Engineer: The target is the bacterial UPF0235 protein CA12_25250: MTAAPAATLTVKVVPGASRSAVVGWLGEALKVRVAAPPERGKANAAVLALLAEALGVPQQAVTLAAGPTSPRKTIRVEGLSNTEVRRRLGG

The starting binder is a nanobody: QVQLQESGGGLVQAGGSLRLSCAASGTISFIYRMGWYRQAPGKERELVAGITNIGRTNYADSVKGRFTISRDNAKNTVYLQMNSLKPEDTAVYYCAVLTHVTAGGSGPYDYWGQGTQVTVSS

Structure prediction before any mutation:
Amino acid sequence: MTAAPAATLTVKVVPGASRSAVVGWLGEALKVRVAAPPERGKANAAVLALLAEALGVPQQAVTLAAGPTSPRKTIRVEGLSNTEVRRRLGG
Amino acid sequence: QVQLQESGGGLVQAGGSLRLSCAASGTISFIYRMGWYRQAPGKERELVAGITNIGRTNYADSVKGRFTISRDNAKNTVYLQMNSLKPEDTAVYYCAVLTHVTAGGSGPYDYWGQGTQVTVSS
């Protein structure tokens, strides 16, 4: 029995946008804009929702692994490999 | 700024096939949805087919089983294979893309092509 695939990606977040969008890859980091204010986890929730929708995975499959108060965040994705995450997000 | 260039339209006999292509160019980092719409004279524009970045498809009931949408993410290109064409498929076909992610996957498309005429003769 093999373990289910999982991925980790680094995200750089620009909060306060009018709409949530994947901006693009800068090296190994994914830049995103989110339509949420920067304070107190609202941006975090928006980032997780954006990625779940763009990747086509359940909300609970996308979790914040590091950087809850930082614009640079580490995201864990259950059910996809690093390669597949990159492919789905335009990498 | 995204530019859409449709191709592959034309005149075809009923029962025939055509393949439409639409290439997106310009400043593009990510395209969430691509789709095809059509508009016949005197009628409202209607969805024909759509496809997401992950390959989920949807079709109008009138084209299910006859049309197939696909996309090549590396080329930012969407295709519509149209088989078993009927005179009622005659319309201008428009390509559209959505470059931002929406909750629930709905919302207006960002960019539209100029359209390509498809005419199906009996």

How does it sit?

Analyst: All structures and binding effects here are computed, not measured. Numbering is sequential along each chain, without an antibody scheme.

In the binder's CDR1 loop, Ser29 hydrogen-bonds to the backbone of target Val23, Phe30 rests against target Val22 and Leu89, and Tyr32 meets target Glu53. In CDR2, Asn53 hydrogen-bonds to the backbones of target Ala54 and Arg88, while Ile54 lies against target Leu55 and Arg88. In CDR3, Val101 covers target Leu50, Glu53 and Ala54, and His100 and Asp110 engage target Arg19.

Engineer: Binder Asp110 forms a salt bridge with target Arg19. Does D110T weaken binding?

Analyst: Yes, predicted binding is far weaker. No reliable pose emerges, probably because neutral threonine cannot replace the charge pairing.

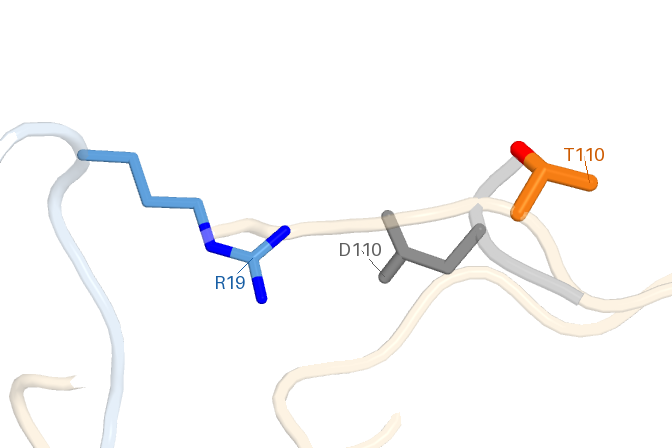
D110T overlaid on the earlier pose near target Arg19, with the old side chain gray, the new orange and the target blue. These views use one predicted model apiece and draw its polar contacts as dashes; only those that persist from model to model count as bonds in the text.

Engineer: Binder Phe30 contacts target Val22 and Leu89, and binder Thr102 grazes target Glu53. Does F30L/T102A weaken or strengthen the grip?

Analyst: It weakens the predicted grip greatly, leaving the placement uncertain. Leucine may underfill the hydrophobic patch, though neither mutation is isolated.

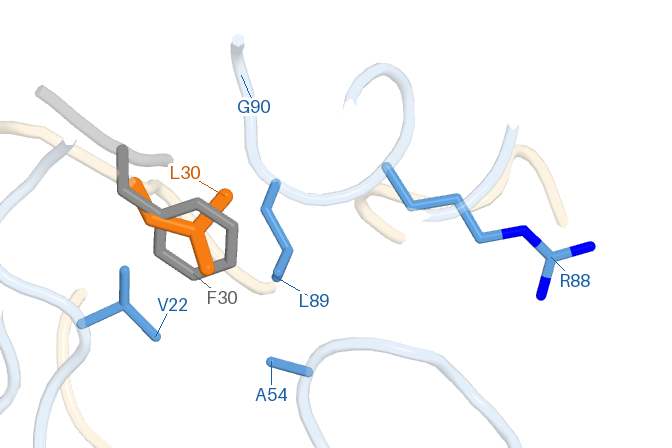
F30L beside target Val22 and Leu89.

Engineer: Binder Ser29 bonds to target Val23, while binder His100 hydrogen-bonds to target Arg19 and touches Ala21. Rate S29G/H100W as positive, negative or null for affinity.

Analyst: Strongly negative, by prediction, with no dependable pose. Glycine may loosen CDR1, and tryptophan may crowd the target's arginine.

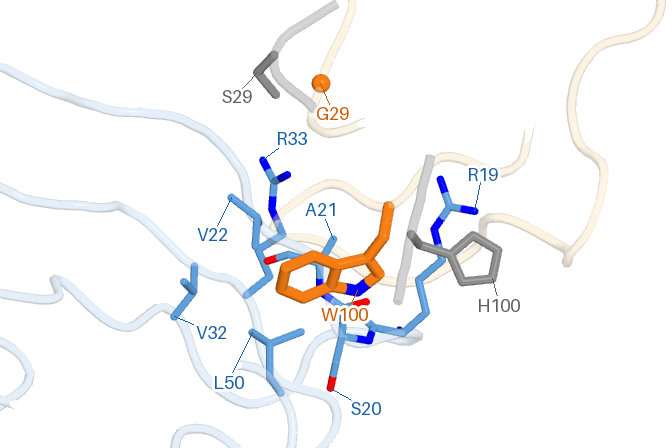
S29G/H100W overlaid on the earlier pose near target Arg19, Ala21 and Val22.

Engineer: H100D alone replaces that histidine beside target Arg19. Keep or toss?

Analyst: Toss; modelled binding worsens sharply, and no clear pose remains. Aspartate complements arginine's charge, so the histidine's shape and hydrogen bonding probably matter more here.

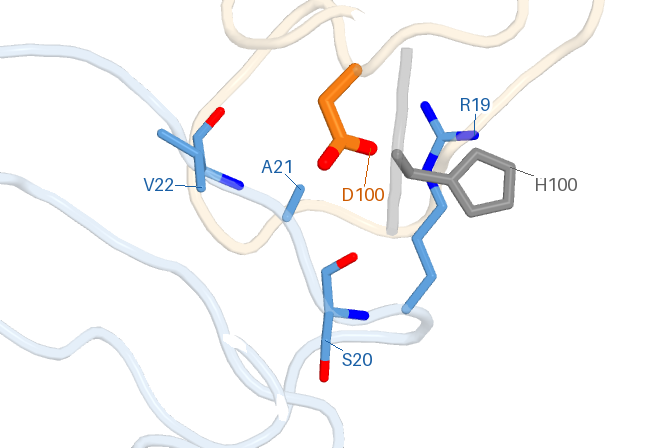
H100D overlaid on the earlier pose near target Arg19 and Ala21.

Engineer: Binder Ser29 bonds to the target backbone, and binder Thr99 has no consistent contact. Does S29Q/T99L make a weaker binder?

Analyst: No, a stronger one is predicted, and it becomes the working design. Gln29 lies against target Gly24, and Leu99 brushes target Ala21. Longer side chains may cover this strand better, but either mutation could be responsible.

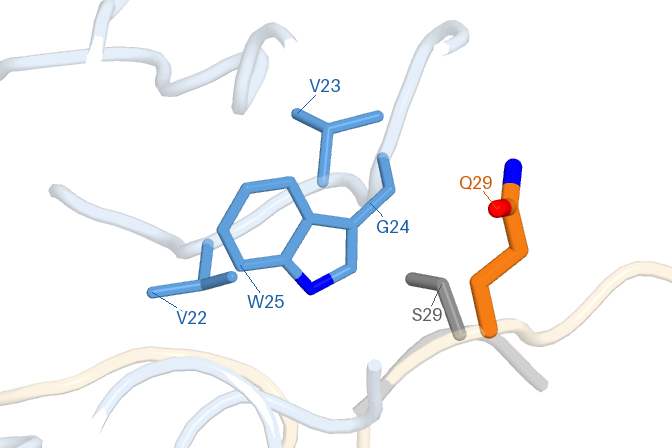
S29Q beside target Val23, Gly24 and Trp25.

Engineer: Binder Tyr32 leans on target Glu53 and hydrogen-bonds to it. Does Y32R loosen or tighten the grip?

Analyst: It loosens the computed grip greatly against the working design, with no trustworthy pose. A favorable charge apparently cannot replace the ring's fit.

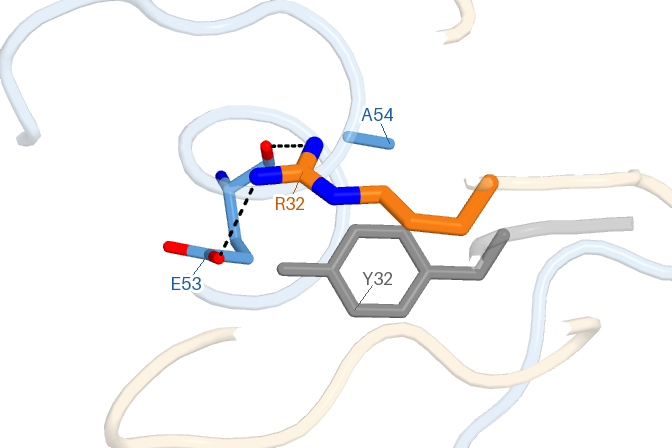
Y32R beside target Glu53 and Ala54.

Engineer: How do you rate F30Y, at the binder ring touching target Val22 and Leu89?

Analyst: Very negative for predicted affinity. The placement is unresolved, but the added hydroxyl may be hard to bury among nonpolar side chains.

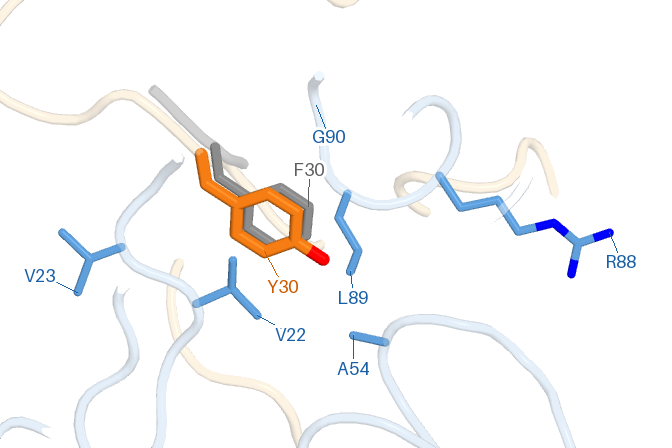
F30Y beside target Val22, Arg88 and Leu89.

Engineer: F30H changes the same ring on that hydrophobic patch. Keep or toss?

Analyst: Toss; expected binding falls steeply, without a credible pose. Histidine is probably too small and polar for the patch.

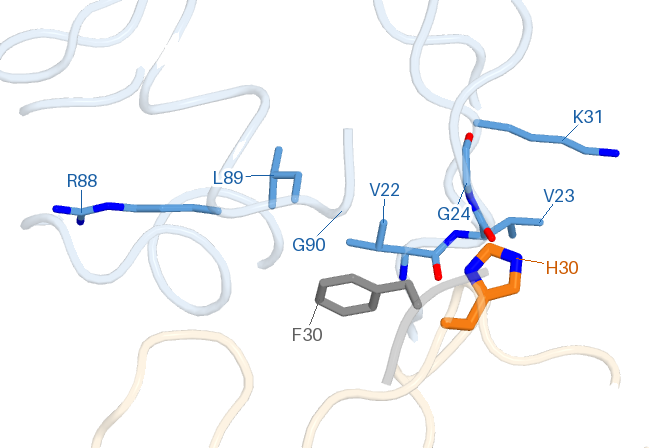
F30H overlaid on the earlier pose near target Val22 and Leu89.

Engineer: Binder Gly104 only skims target Glu53. Does G104Y weaken binding?

Analyst: Yes, severely in the prediction, and no pose is convincing. CDR3 may need glycine's small size or backbone freedom.

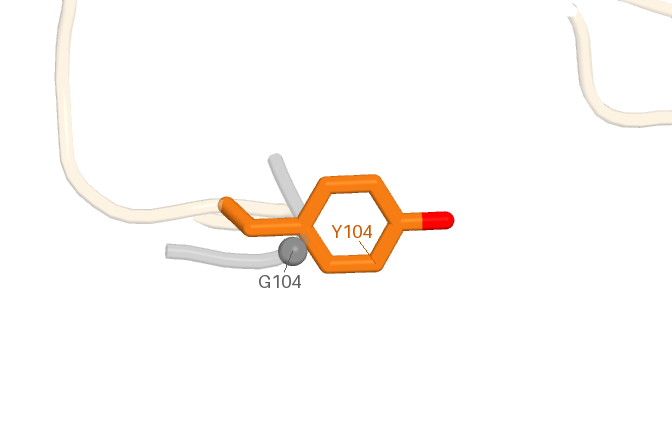
G104Y, with no target residue close enough to draw.

Engineer: Binder Leu98 lightly touches target Arg19. Does L98I weaken or strengthen the grip?

Analyst: It weakens the modelled grip. Ile98 has no lasting contact, and binder Ile54 loses its packing against target Leu55. Branching near the backbone might shift the loops.

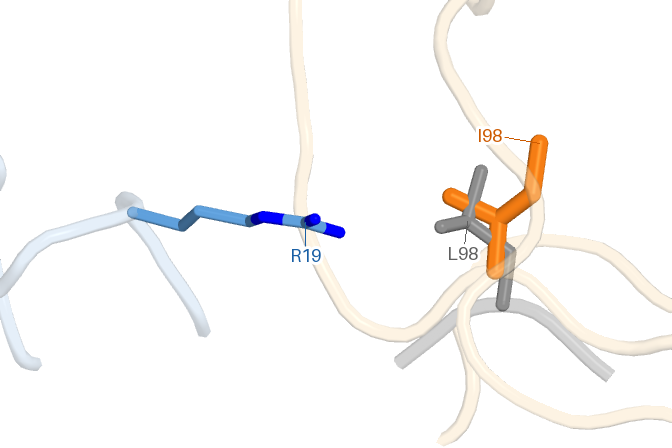
L98I near target Arg19.

Engineer: Binder Tyr32 bonds to target Glu53, and binder Leu99 brushes target Ala21. Rate Y32E/L99A for affinity.

Analyst: Strongly negative, as computed, with no reliable placement. Glutamate may repel target Glu53, and alanine may give CDR3 less support.

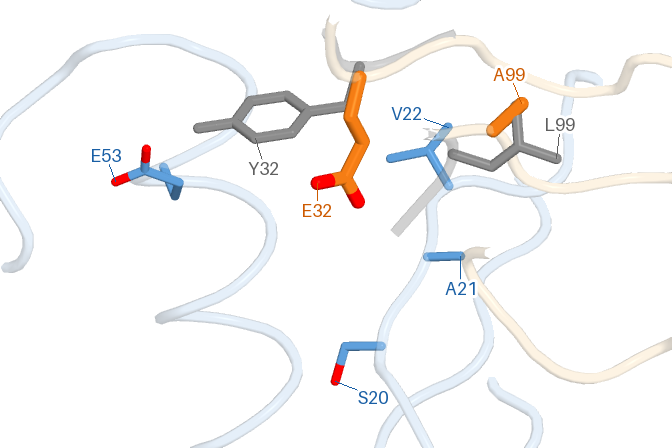
Y32E/L99A overlaid on the earlier pose near target Ala21 and Glu53.

Engineer: Binder Phe30 sits on target Val22 and Leu89, while binder Thr102 grazes target Glu53. F30I/T102V: keep or toss?

Analyst: Toss; predicted binding is far worse. Ile30 retains both partners and adds a backbone hydrogen bond with target Val22, while Val102 still grazes the glutamate. Binder Gln29 trades target Gly24 for a hydrogen bond to target Arg33. These contacts do not explain so large a loss.

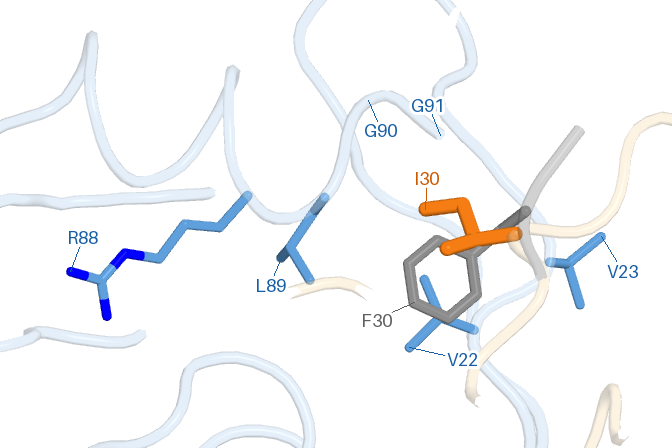
F30I beside target Val22 and Leu89.

Engineer: Y32V replaces the binder tyrosine lying against target Glu53. Does it make a weaker binder?

Analyst: Yes, a much weaker one is expected, with its pose uncertain. Valine lacks the hydroxyl and probably the reach.

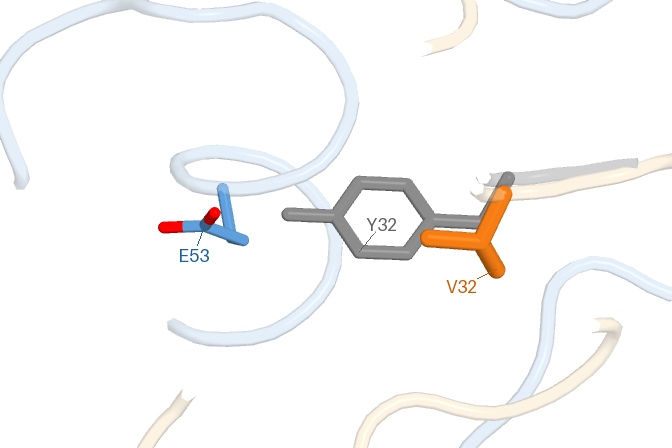
Y32V overlaid on the earlier pose near target Glu53.

Engineer: Binder Ile54 contacts target Leu55 and Arg88, and binder Gly107 just reaches target Arg19. Does I54L/G107Y loosen or tighten the grip?

Analyst: It loosens the predicted grip drastically, and no firm pose emerges. Leucine's different shape or tyrosine's bulk could be the cause.

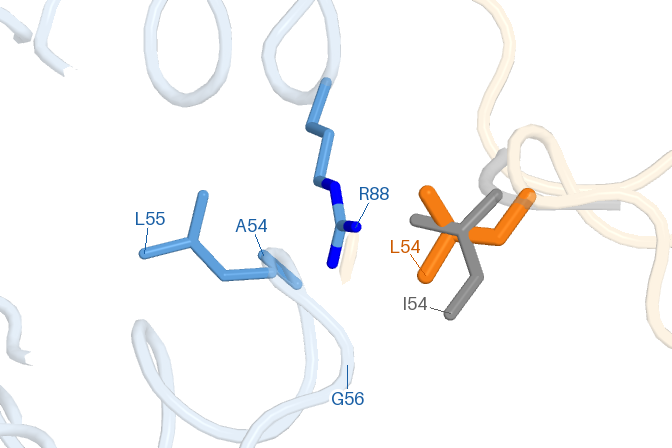
I54L beside target Leu55 and Arg88.

Engineer: Binder Tyr32 offers target Glu53 both packing and a hydrogen bond. Is Y32W positive, negative or null?

Analyst: Negative for computed affinity. Trp32 keeps the packing without the bond, suggesting that the hydroxyl matters. Binder Arg56 also gains a hydrogen bond to the backbone of target Gly56, while binder His100 loses its packing against target Ala21.

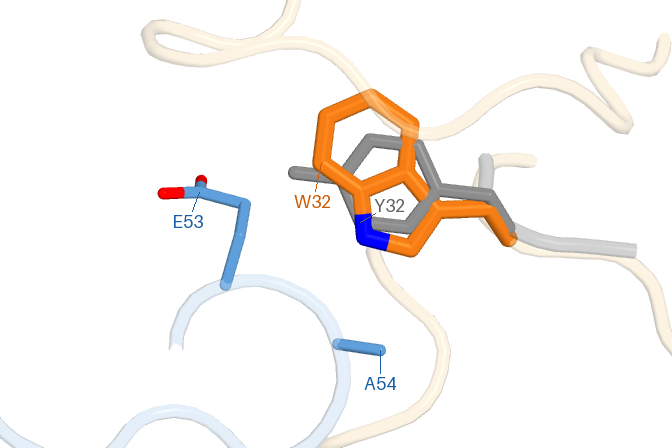
Y32W beside target Glu53 and Ala54.

Engineer: L98D replaces the binder leucine skimming target Arg19. Keep or toss?

Analyst: Keep; predicted binding improves, making this the working design. Asp98 has no persistent target contact, and binder His100 stops packing against target Ala21, so the contacts leave the gain unexplained. Longer-range attraction to target Arg19 is one possibility.

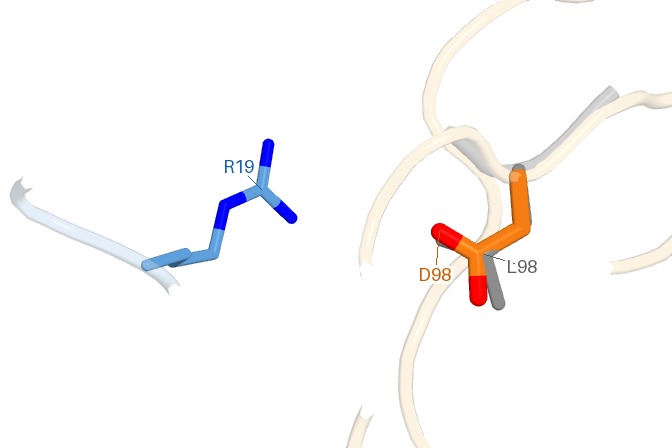
L98D near target Arg19.

Engineer: Binder Gln29 now touches target Gly24 and hydrogen-bonds to the backbone of target Trp25. Binder Phe30 still meets target Val22 and Leu89. Does Q29S/F30N weaken binding?

Analyst: Yes, modelled binding is far weaker, with no dependable pose. Asparagine probably suits the hydrophobic patch poorly, though the return to serine may contribute.

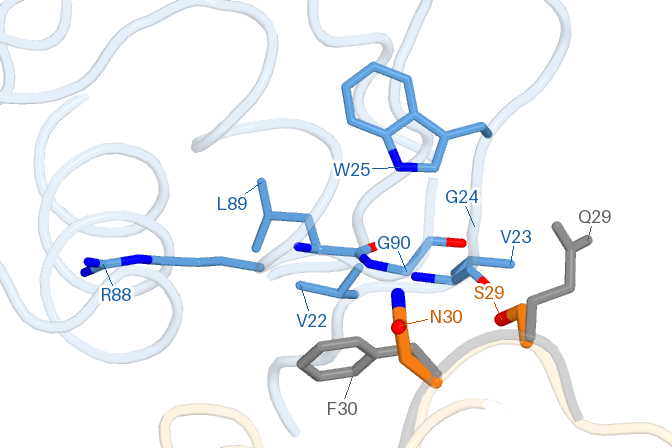
Q29S/F30N overlaid on the earlier pose near target Val22, Gly24, Trp25 and Leu89.

Engineer: The backbone of binder Gly104 now hydrogen-bonds to target Glu53, and binder Asp110 pairs with target Arg19. Does G104R/D110F weaken or strengthen the grip?

Analyst: It greatly weakens the expected grip, leaving no clear placement. Losing either the flexible glycine or the salt bridge could account for that.

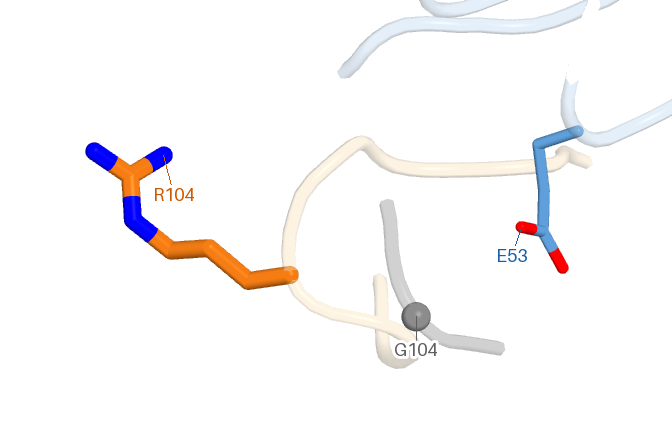
G104R overlaid on the earlier pose near target Glu53.

Engineer: Which design is best overall?

Analyst: The one carrying S29Q/L98D/T99L. It is predicted to bind far better than the start, with moderate confidence in its interface: QVQLQESGGGLVQAGGSLRLSCAASGTIQFIYRMGWYRQAPGKERELVAGITNIGRTNYADSVKGRFTISRDNAKNTVYLQMNSLKPEDTAVYYCAVDLHVTAGGSGPYDYWGQGTQVTVSS

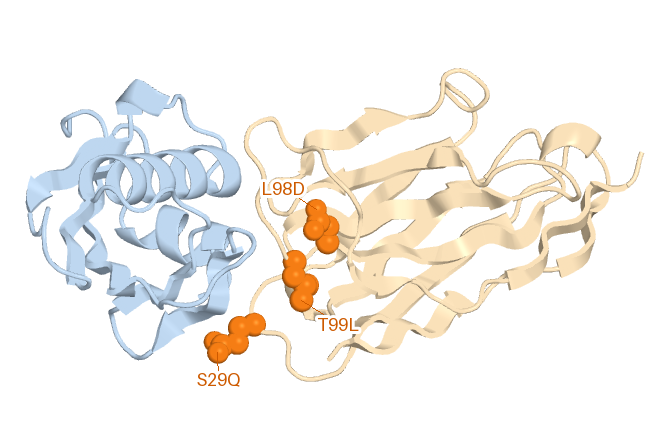
The final complex, with the target pale blue, the binder pale orange and the S29Q/L98D/T99L side chains as orange spheres.

Engineer: What does this target want from a binder?

Analyst: The predictions favor phenylalanine at binder position 30 against target Val22 and Leu89, and tyrosine at 32, offering both ring and hydroxyl to target Glu53. Around target Arg19, they favor binder His100 for packing and hydrogen bonding, and Asp110 for the salt bridge.

Binder Asn53 supplies hydrogen bonds to the target backbone, and nonpolar Ile54 and Val101 cover the target's helices, though no variant isolates their roles. The predictions also favor binder Gln29 together with Leu99, aspartate at 98 and glycine at 104.

They argue against polar rings at 30, bulk at 104 and isoleucine at 98, and against trading a fitted ring at 32 or 100 for a complementary charge alone.